# Designing a nanobody against a Bacillaceae glutaredoxin-domain protein

The target is a glutaredoxin domain-containing protein from Bacillaceae, and the sequence used may be just one domain of it. The site combines loops carrying histidine, lysine and hydrophobic side chains with a neighbouring helical surface.

Target sequence: MKKNYGVTVFTMPHCPACINLKKWLIKENITFTEKDIIKDLKAQKEFEDLSLKYTPTIFIENGEETHKFIGAPIKELEKILLSESSSK

Starting nanobody: QVQLVESGGGLVQAGGSLRLSCAASGSISGALIAGWYRQAPGKQRELVAAIFGDGAIDYADSVKGRFTLSRDNAKNTVYLQMNSLKPEDTAVYYCNVLDYRSYWGQGTQVTVSS

Folding the sequences together gives this model.
Amino acid sequence: MKKNYGVTVFTMPHCPACINLKKWLIKENITFTEKDIIKDLKAQKEFEDLSLKYTPTIFIENGEETHKFIGAPIKELEKILLSESSSK
Amino acid sequence: QVQLVESGGGLVQAGGSLRLSCAASGSISGALIAGWYRQAPGKQRELVAAIFGDGAIDYADSVKGRFTLSRDNAKNTVYLQMNSLKPEDTAVYYCNVLDYRSYWGQGTQVTVSS
């Protein structure tokens, strides 16, 4: 059974880790929604409502689980987004 | 809890200048951003200029070269120097400070007549 995941990234300008994360997502052909908390005021309110404090913050959702990461932890993201389903 | 008070708005002839001030009731040095948004009648509130925690400053394309944002941390105040004003700059200007909460002023009207 193939799992569908949604990737959402909260970002802001002048954020090197945001740039690094977006570059990696694009390189790996991972579709994501970017929510720029400075240019998009709906994103800013959502950031506040979720009590987030840092950018980037990435959410990965597959209908059953939600994974949240702060920063650009590429190795951890690879385990979720790029590994063959290890069938585990 | 931070309160923001804007001042410096008004009516000005096209080509003129205004200086907006935003005084914060508490420290803003740890904020993710401090800056200005504006809302023209019938439009969505949009970014004008923001200064970030590392001191970098972004401007909307429509104001680049005409507006200058600055911050005085000792006074907890953010300034927007607006030069070469155009009628399309007419809007309510709102001060914004974002840390884990988003703080807004009540707004100051800027009207640019032709």

All structures and binding effects here, however plausible, are computed rather than measured. Numbering runs sequentially along each chain and follows no antibody scheme. Mutations are always in the binder, and each mutant is built on and compared with the template, the best design so far.

## Leu32 to Met and Ser102 to Ala

Does this pair enhance binding to the target?

Prediction: No, binding is about the same. In CDR1, Leu32 rests against target Phe47, whereas Met32 finds no steady partner, although binder Ile33 picks up target Met12. In CDR3, Ala102 replaces serine's hydrogen bond to target Gln44 with packing and keeps the backbone bond to target Glu48. The starting design remains the template.

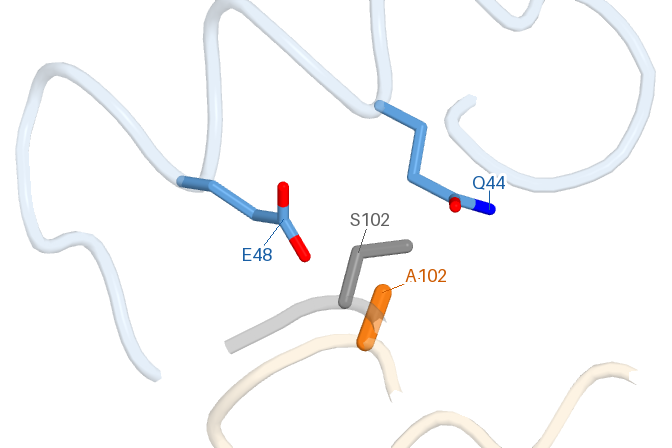
Ser102 to Ala near target Gln44 and Glu48, with the old side chain gray, the new one orange and target residues blue. Throughout, dashed lines are the polar contacts of just the one model drawn; the description keeps to bonds found in a majority of the models.

## Asp58 to Thr

Does Asp58 to Thr leave binding intact?

Prediction: Yes, essentially untouched. Asp58 in CDR2 packs against and hydrogen-bonds to target His14. Thr58 makes no lasting contact, but binder Asp54 takes over both roles, which may explain the even result. The mutation is not kept.

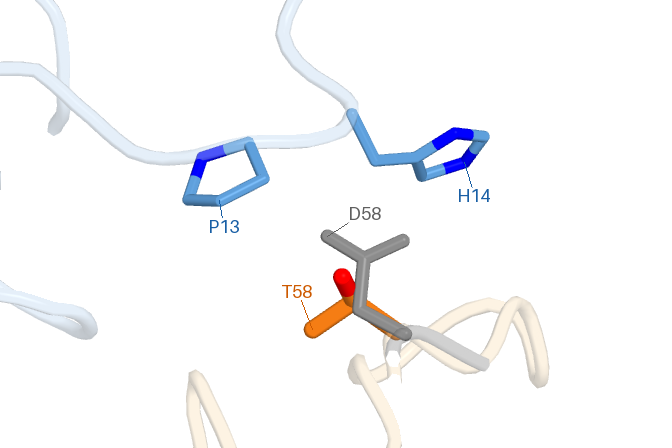
Asp58 to Thr near target Pro13 and His14.

## Leu32 to Met and Ile33 to Phe

What is the expected binding outcome of these CDR1 mutations?

Prediction: Probably improved binding. Met32 reaches target Met12 as well as Phe47, and Phe33 covers target Ile38 as isoleucine did. A flexible methionine beside a broad ring may fill this hydrophobic surface better, though neither mutation is tested alone. Both enter the template.

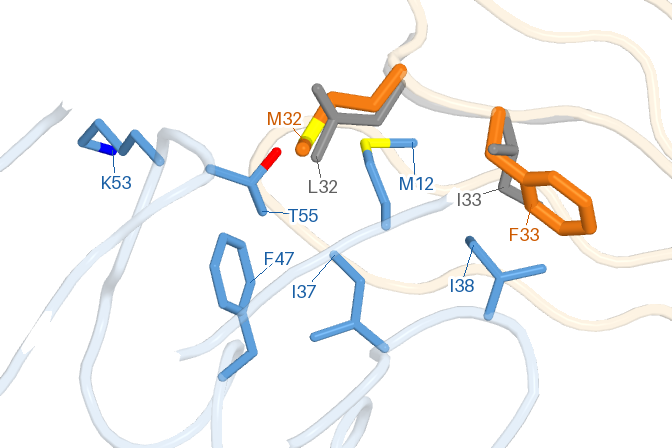
Leu32 to Met and Ile33 to Phe near target Met12, Ile38 and Phe47.

## Ser102 to Ala

Does Ser102 to Ala on its own enhance binding?

Prediction: No, it reduces binding. The backbone bond to target Glu48 survives, but removing the hydroxyl removes the hydrogen bond to target Gln44. This time no packing replaces it, a likely source of the loss. Ser102 stays.

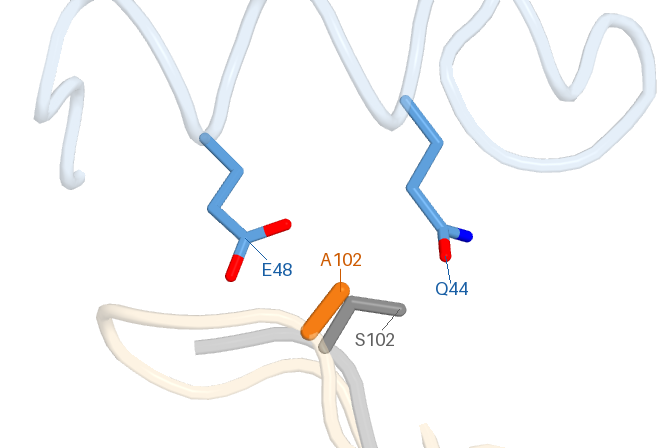
Ser102 to Ala beside target Gln44 and Glu48.

## Phe33 to Glu, Phe52 to Glu, Leu98 to Tyr and Tyr100 to His

Do these four mutations leave binding intact?

Prediction: No, they severely impair it. The original residues pack against the target's Met12 to His14 loop, Ile37, Ile38, Gln44 and Lys53. The mutant cannot be placed reliably on the target, so its contacts are unknown and no single mutation can be blamed. The template stands.

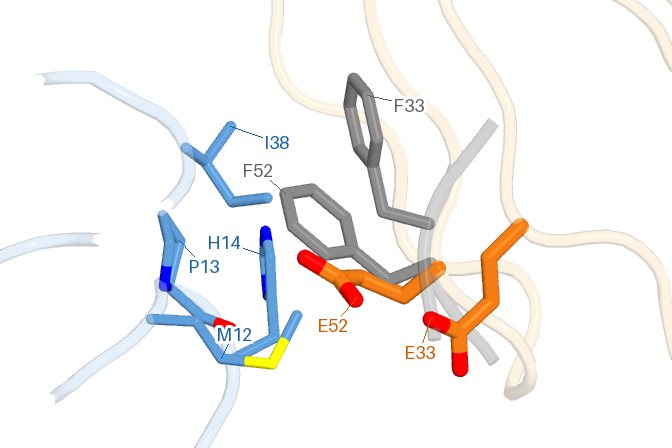
Phe52 to Glu and Phe33 to Glu, overlaid on the template's pose, near target Met12, His14 and Ile38.

## Phe52 to Glu

What is the expected binding outcome of Phe52 to Glu alone?

Prediction: Probably improved binding. Phe52 in CDR2 only packs, against target Met12, Pro13, His14 and Ile38. Glu52 keeps all but Pro13 and hydrogen-bonds to both the side chain and backbone of His14. Glutamate seems to suit this loop because its carbon stem packs while its carboxylate accepts hydrogen bonds. Meanwhile, binder Phe33 takes over target Ile37 and Gln44 from binder Leu98. Glu52 joins the template.

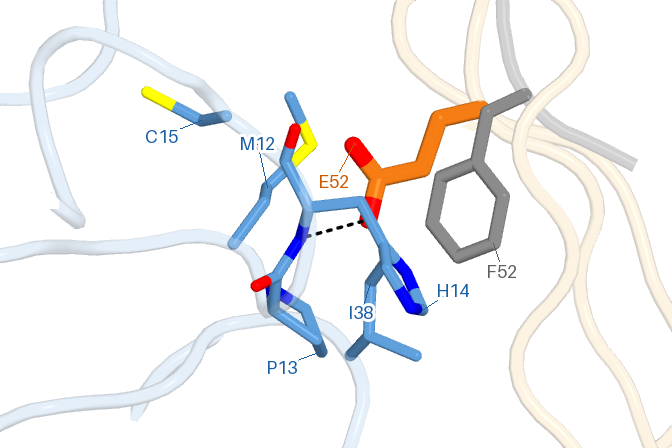
Phe52 to Glu near target Met12, Pro13, His14 and Ile38.

## Phe33 to Thr

Does Phe33 to Thr enhance binding?

Prediction: No, it reduces binding. Phe33 spans target Ile37, Ile38 and Gln44, while the smaller threonine reaches only Ile38. Binder Leu98 recovers the other two but gives up target Phe47. The ring's breadth appears useful, and Phe33 stays.

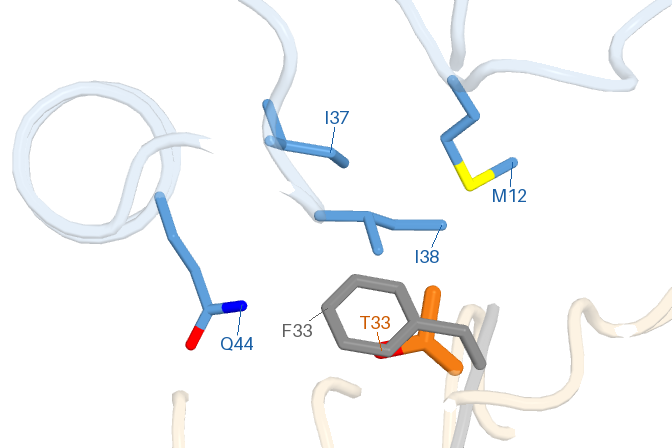
Phe33 to Thr near target Ile37, Ile38 and Gln44.

## Met32 to Trp, Ala56 to Gln, Asn96 to Gln and Ser102 to Tyr

Does this set leave binding intact?

Prediction: No, it impairs binding badly. In the template, Met32 nestles among target Met12, Phe47, Lys53 and Tyr54, Ala56 touches target His14, and Asn96 and Ser102 bond to target Gln44. Every replacement is larger, so crowding is plausible, but the mutant has no dependable modelled position to confirm it. None is kept.

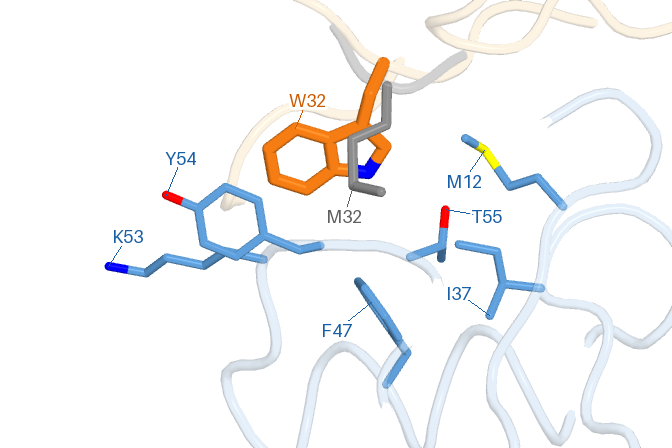
Met32 to Trp, overlaid on the template's pose, near target Met12, Phe47, Lys53 and Tyr54.

## Asn96 to Gln

What is the expected binding outcome of Asn96 to Gln?

Prediction: Probably unchanged binding. The longer amide in CDR3 still hydrogen-bonds to target Gln44. Binder Phe33 and Ser102 lose their contacts with that residue, and binder Leu98 moves from target Phe47 to Glu48. Either amide seems to serve, and the template keeps Asn96.

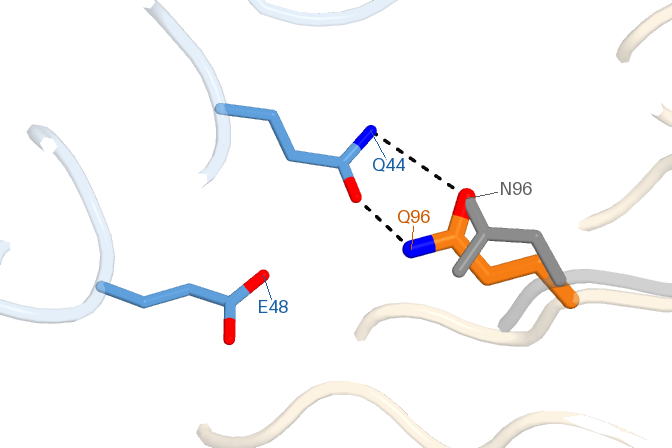
Asn96 to Gln near target Gln44 and Glu48.

## Phe33 to Tyr

Does Phe33 to Tyr enhance binding?

Prediction: No, it sharply reduces binding. Tyr33 still packs against target Ile37 and Ile38, and adds hydrogen bonds to the Ile37 backbone and target Gln44. These contacts do not explain the loss, though burying a hydroxyl may cost more than its bonds repay. Phe33 stays.

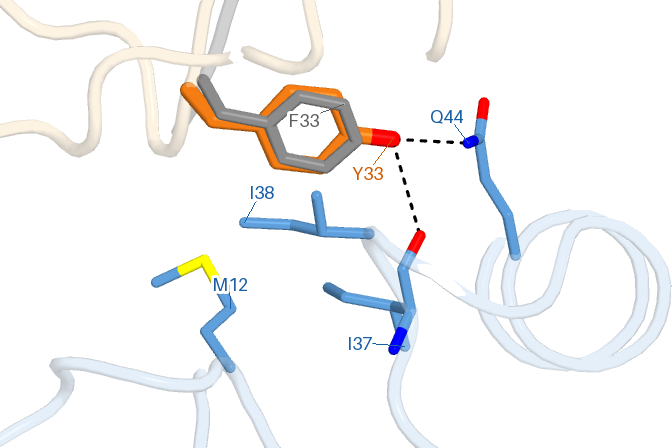
Phe33 to Tyr near target Ile37, Ile38 and Gln44.

## Asn96 to Trp and Leu98 to Tyr

Do these CDR3 mutations leave binding intact?

Prediction: No, they greatly impair it. Trp96 trades the hydrogen bond to target Gln44 for packing against Gln44 and Ile38. Tyr98 keeps leucine's contact with target Phe47, adds Glu48 and bonds to the backbone of target Leu52. However, the binder shifts, and its Met32 loses target Met12, Phe47 and Tyr54. The two rings together may be too bulky, and neither is kept.

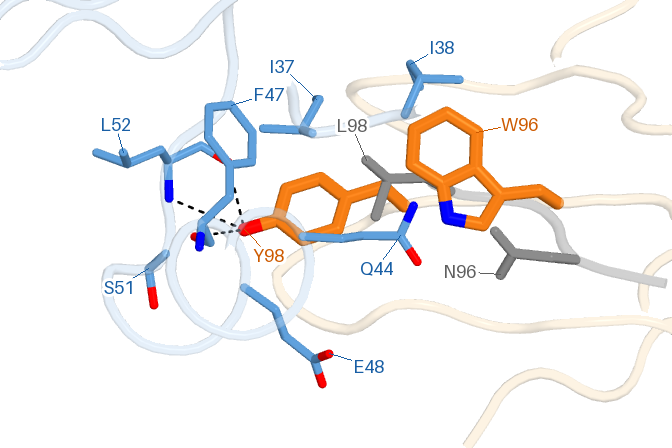
Leu98 to Tyr and Asn96 to Trp near target Ile38, Gln44, Phe47 and Leu52.

## Glu52 to Ser and Asn96 to Tyr

What is the expected binding outcome of this pair?

Prediction: Probably much diminished binding. Ser52 only grazes target His14, giving up glutamate's packing and hydrogen bonds. Tyr96 still bonds to target Gln44 and also packs against it, but binder Met32 loses target Phe47, and binder Phe33 leaves target Ile37 and Gln44. Serine looks too short, although either mutation could contribute. The template is unchanged.

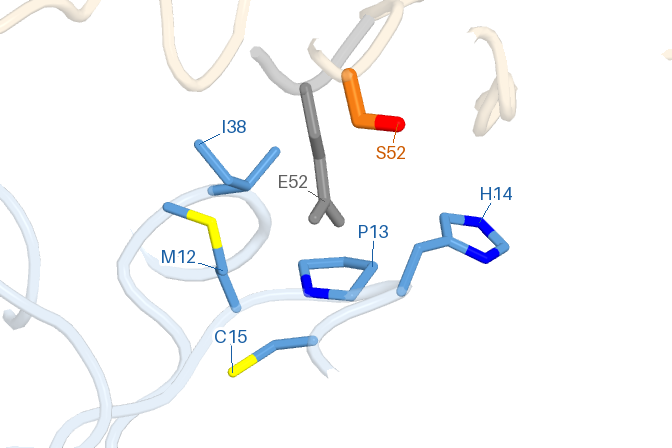
Glu52 to Ser near target Met12, His14 and Ile38.

## Asp58 to Gly and Tyr100 to Phe

Does this double mutant enhance binding?

Prediction: No, binding is essentially unaltered. Gly58 gives up aspartate's packing against target Pro13 and His14, leaving a faint touch on His14. Phe100 settles against target Lys53, which tyrosine only brushes, and binder Arg101 gains target Glu48. The gains may offset the losses. Neither mutation is carried forward.

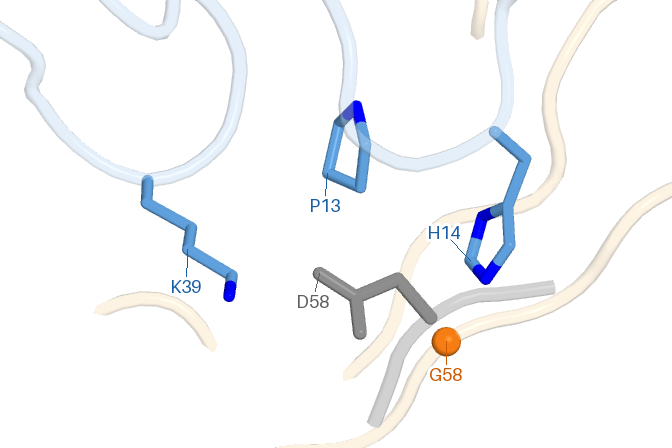
Asp58 to Gly near target Pro13, His14 and Lys39.

## Glu52 to Leu and Leu98 to Val

Do these two mutations leave binding intact?

Prediction: No, they strongly impair it. Leu52 packs against target Met12, Pro13 and His14, but misses Ile38 and has no polar tip to bond with the loop. The shorter Val98 loses target Phe47 and scarcely reaches Gln44. Both losses could matter, and the template stands.

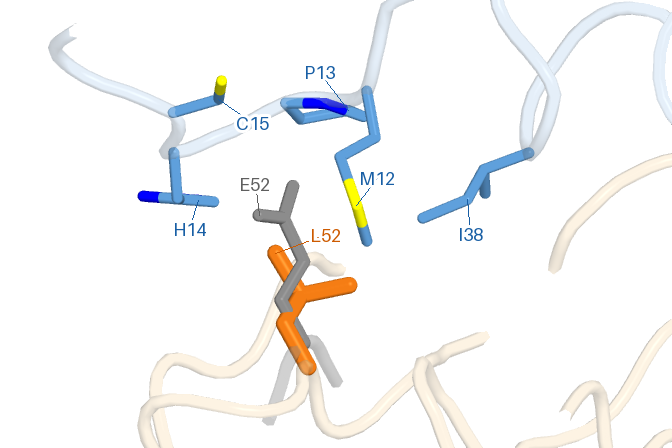
Glu52 to Leu near target Met12, Pro13, His14 and Ile38.

## Asp58 to Thr

What is the expected binding outcome of Asp58 to Thr in the current template?

Prediction: Probably improved binding. Here Asp58 only packs against target Pro13 and His14. Thr58 keeps Pro13 and hydrogen-bonds to His14, while the binder's Ile57 backbone also bonds to His14 and its framework Leu47 gains target Lys39. The same mutation was neutral in the starting design, so its value depends on context, perhaps on Glu52 now holding the loop. Thr58 enters the template.

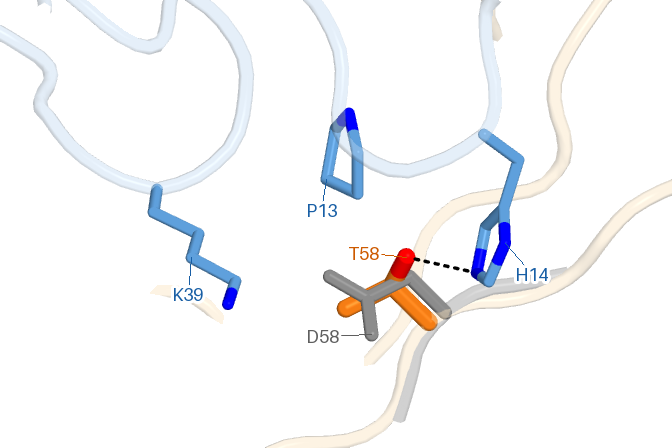
Asp58 to Thr beside target Pro13, His14 and Lys39.

## Glu52 to Tyr, Asp54 to Asn, Tyr100 to Asp and Ser102 to Ala

Does this combination enhance binding?

Prediction: No, it greatly reduces binding. Tyr52 lies against target Met12, Pro13 and His14, but loses Ile38 and glutamate's bond to the His14 backbone. Asn54 and Asp100, like their predecessors, only skim target His14 and Lys53 respectively. Ala102 loses serine's bonds to target Gln44 and Glu48. Polar contacts weaken at both ends of the site, so the cause is uncertain. None is kept.

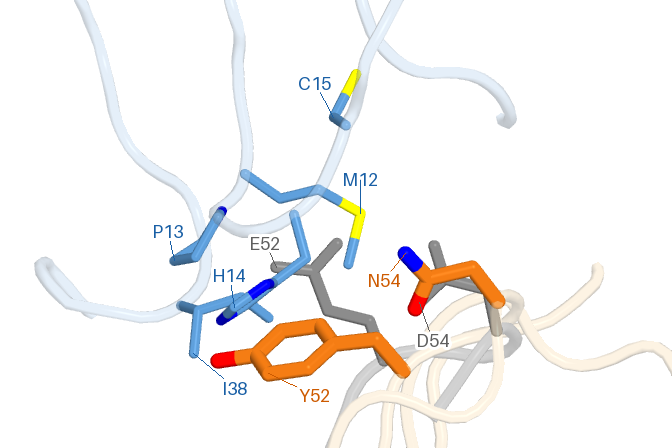
Glu52 to Tyr and Asp54 to Asn near target Met12, Pro13 and His14.

## Asp54 to Asn, Ala56 to Gly, Tyr100 to Asp and Ser102 to Ala

Do these four mutations leave binding intact?

Prediction: Yes, and they improve it. Two glancing contacts become hydrogen bonds: Asn54 to the backbone of target His14, and the backbone of Asp100 to target Lys53. Gly56 eases away from His14, and Ala102 loses target Gln44 but keeps its backbone bond to target Glu48.

Three mutations are shared with the previous mutant, which suggests that keeping Glu52, adding Gly56, or both make the difference. All four enter the template, including Ala102, which was unfavorable alone.

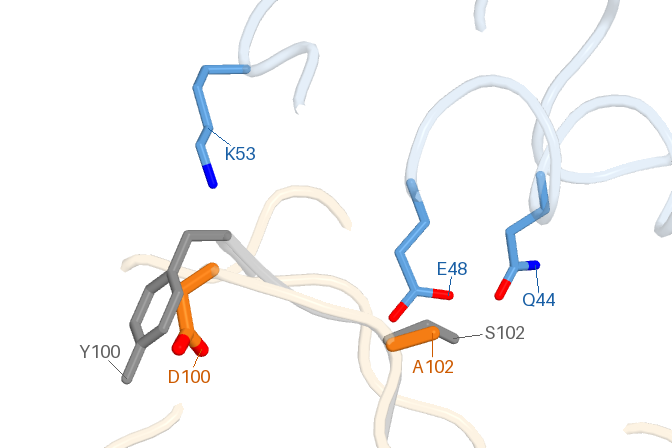
Ser102 to Ala and Tyr100 to Asp near target Gln44, Glu48 and Lys53.

## Glu52 to Phe

What is the expected binding outcome of restoring Phe52?

Prediction: Probably far weaker binding. The ring packs against target Met12, Pro13, His14 and Ile38, but cannot replace glutamate's hydrogen bonds to the backbone of target His14 and Cys15. Binder Met32, Phe33 and Leu47 also lose contacts. This single mutation is strong evidence that packing alone serves the loop less well. Glu52 stays.

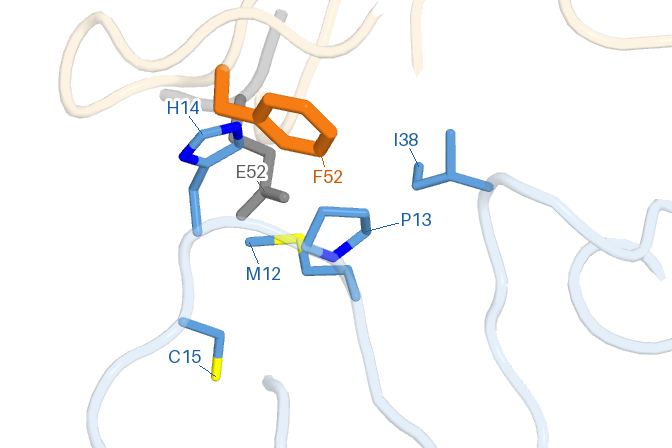
Glu52 to Phe near target Met12, His14, Cys15 and Ile38.

## Asp100 to Asn

Does Asp100 to Asn enhance binding?

Prediction: No, binding is about the same. The backbone bond to target Lys53 fades to a slight touch, so neither that bond nor the negative charge seems essential. The template keeps Asp100.

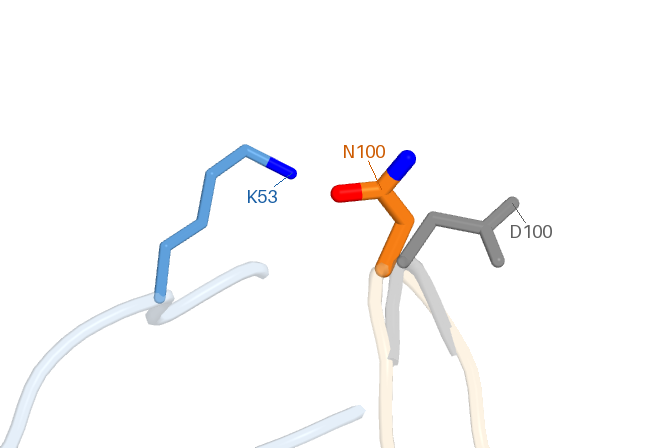
Asp100 to Asn near target Lys53.

## The final design

The best design carries Leu32 to Met, Ile33 to Phe, Phe52 to Glu, Asp54 to Asn, Ala56 to Gly, Asp58 to Thr, Tyr100 to Asp and Ser102 to Ala. It is predicted to bind far better than the starting nanobody, with a confidently modelled interface.

Final sequence: QVQLVESGGGLVQAGGSLRLSCAASGSISGAMFAGWYRQAPGKQRELVAAIEGNGGITYADSVKGRFTLSRDNAKNTVYLQMNSLKPEDTAVYYCNVLDDRAYWGQGTQVTVSS

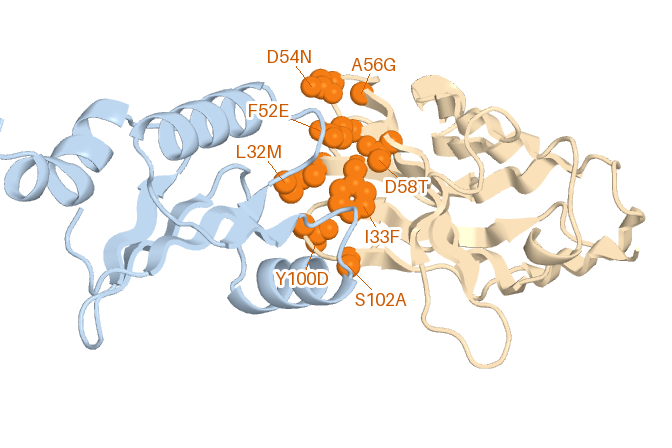
The whole final complex, with the target pale blue, the binder pale orange and side chains that differ from the start as orange spheres.

## What this target wants from a binder

At the target's Met12 to Cys15 loop, the predictions favor hydrogen bonding combined with packing. Binder Glu52 supplies both, supported by Asn54, the Ile57 backbone and Thr58 around target His14. Every mutant that replaces Glu52 fares much worse, although only phenylalanine is tested alone.

On the hydrophobic surface, they favor binder Met32 between target Met12 and Phe47, Phe33 over target Ile37 and Ile38, and Leu98 against target Phe47. At binder position 33, avoid both the smaller threonine and tyrosine's added hydroxyl. The binder's framework Tyr37, Arg45, Leu47 and Trp104 cover target Ile38, Lys39 and Leu41, but are never varied.

Along the helix, they favor an amide at binder position 96 facing target Gln44. Target Glu48 is met by a salt bridge from binder Arg101 and by the backbone of position 102, where alanine's effect depends on context. Binder position 100 appears tolerant. Be wary of large rings at binder positions 32, 96, 98 and 102, which occur only in combined mutants predicted to bind far worse.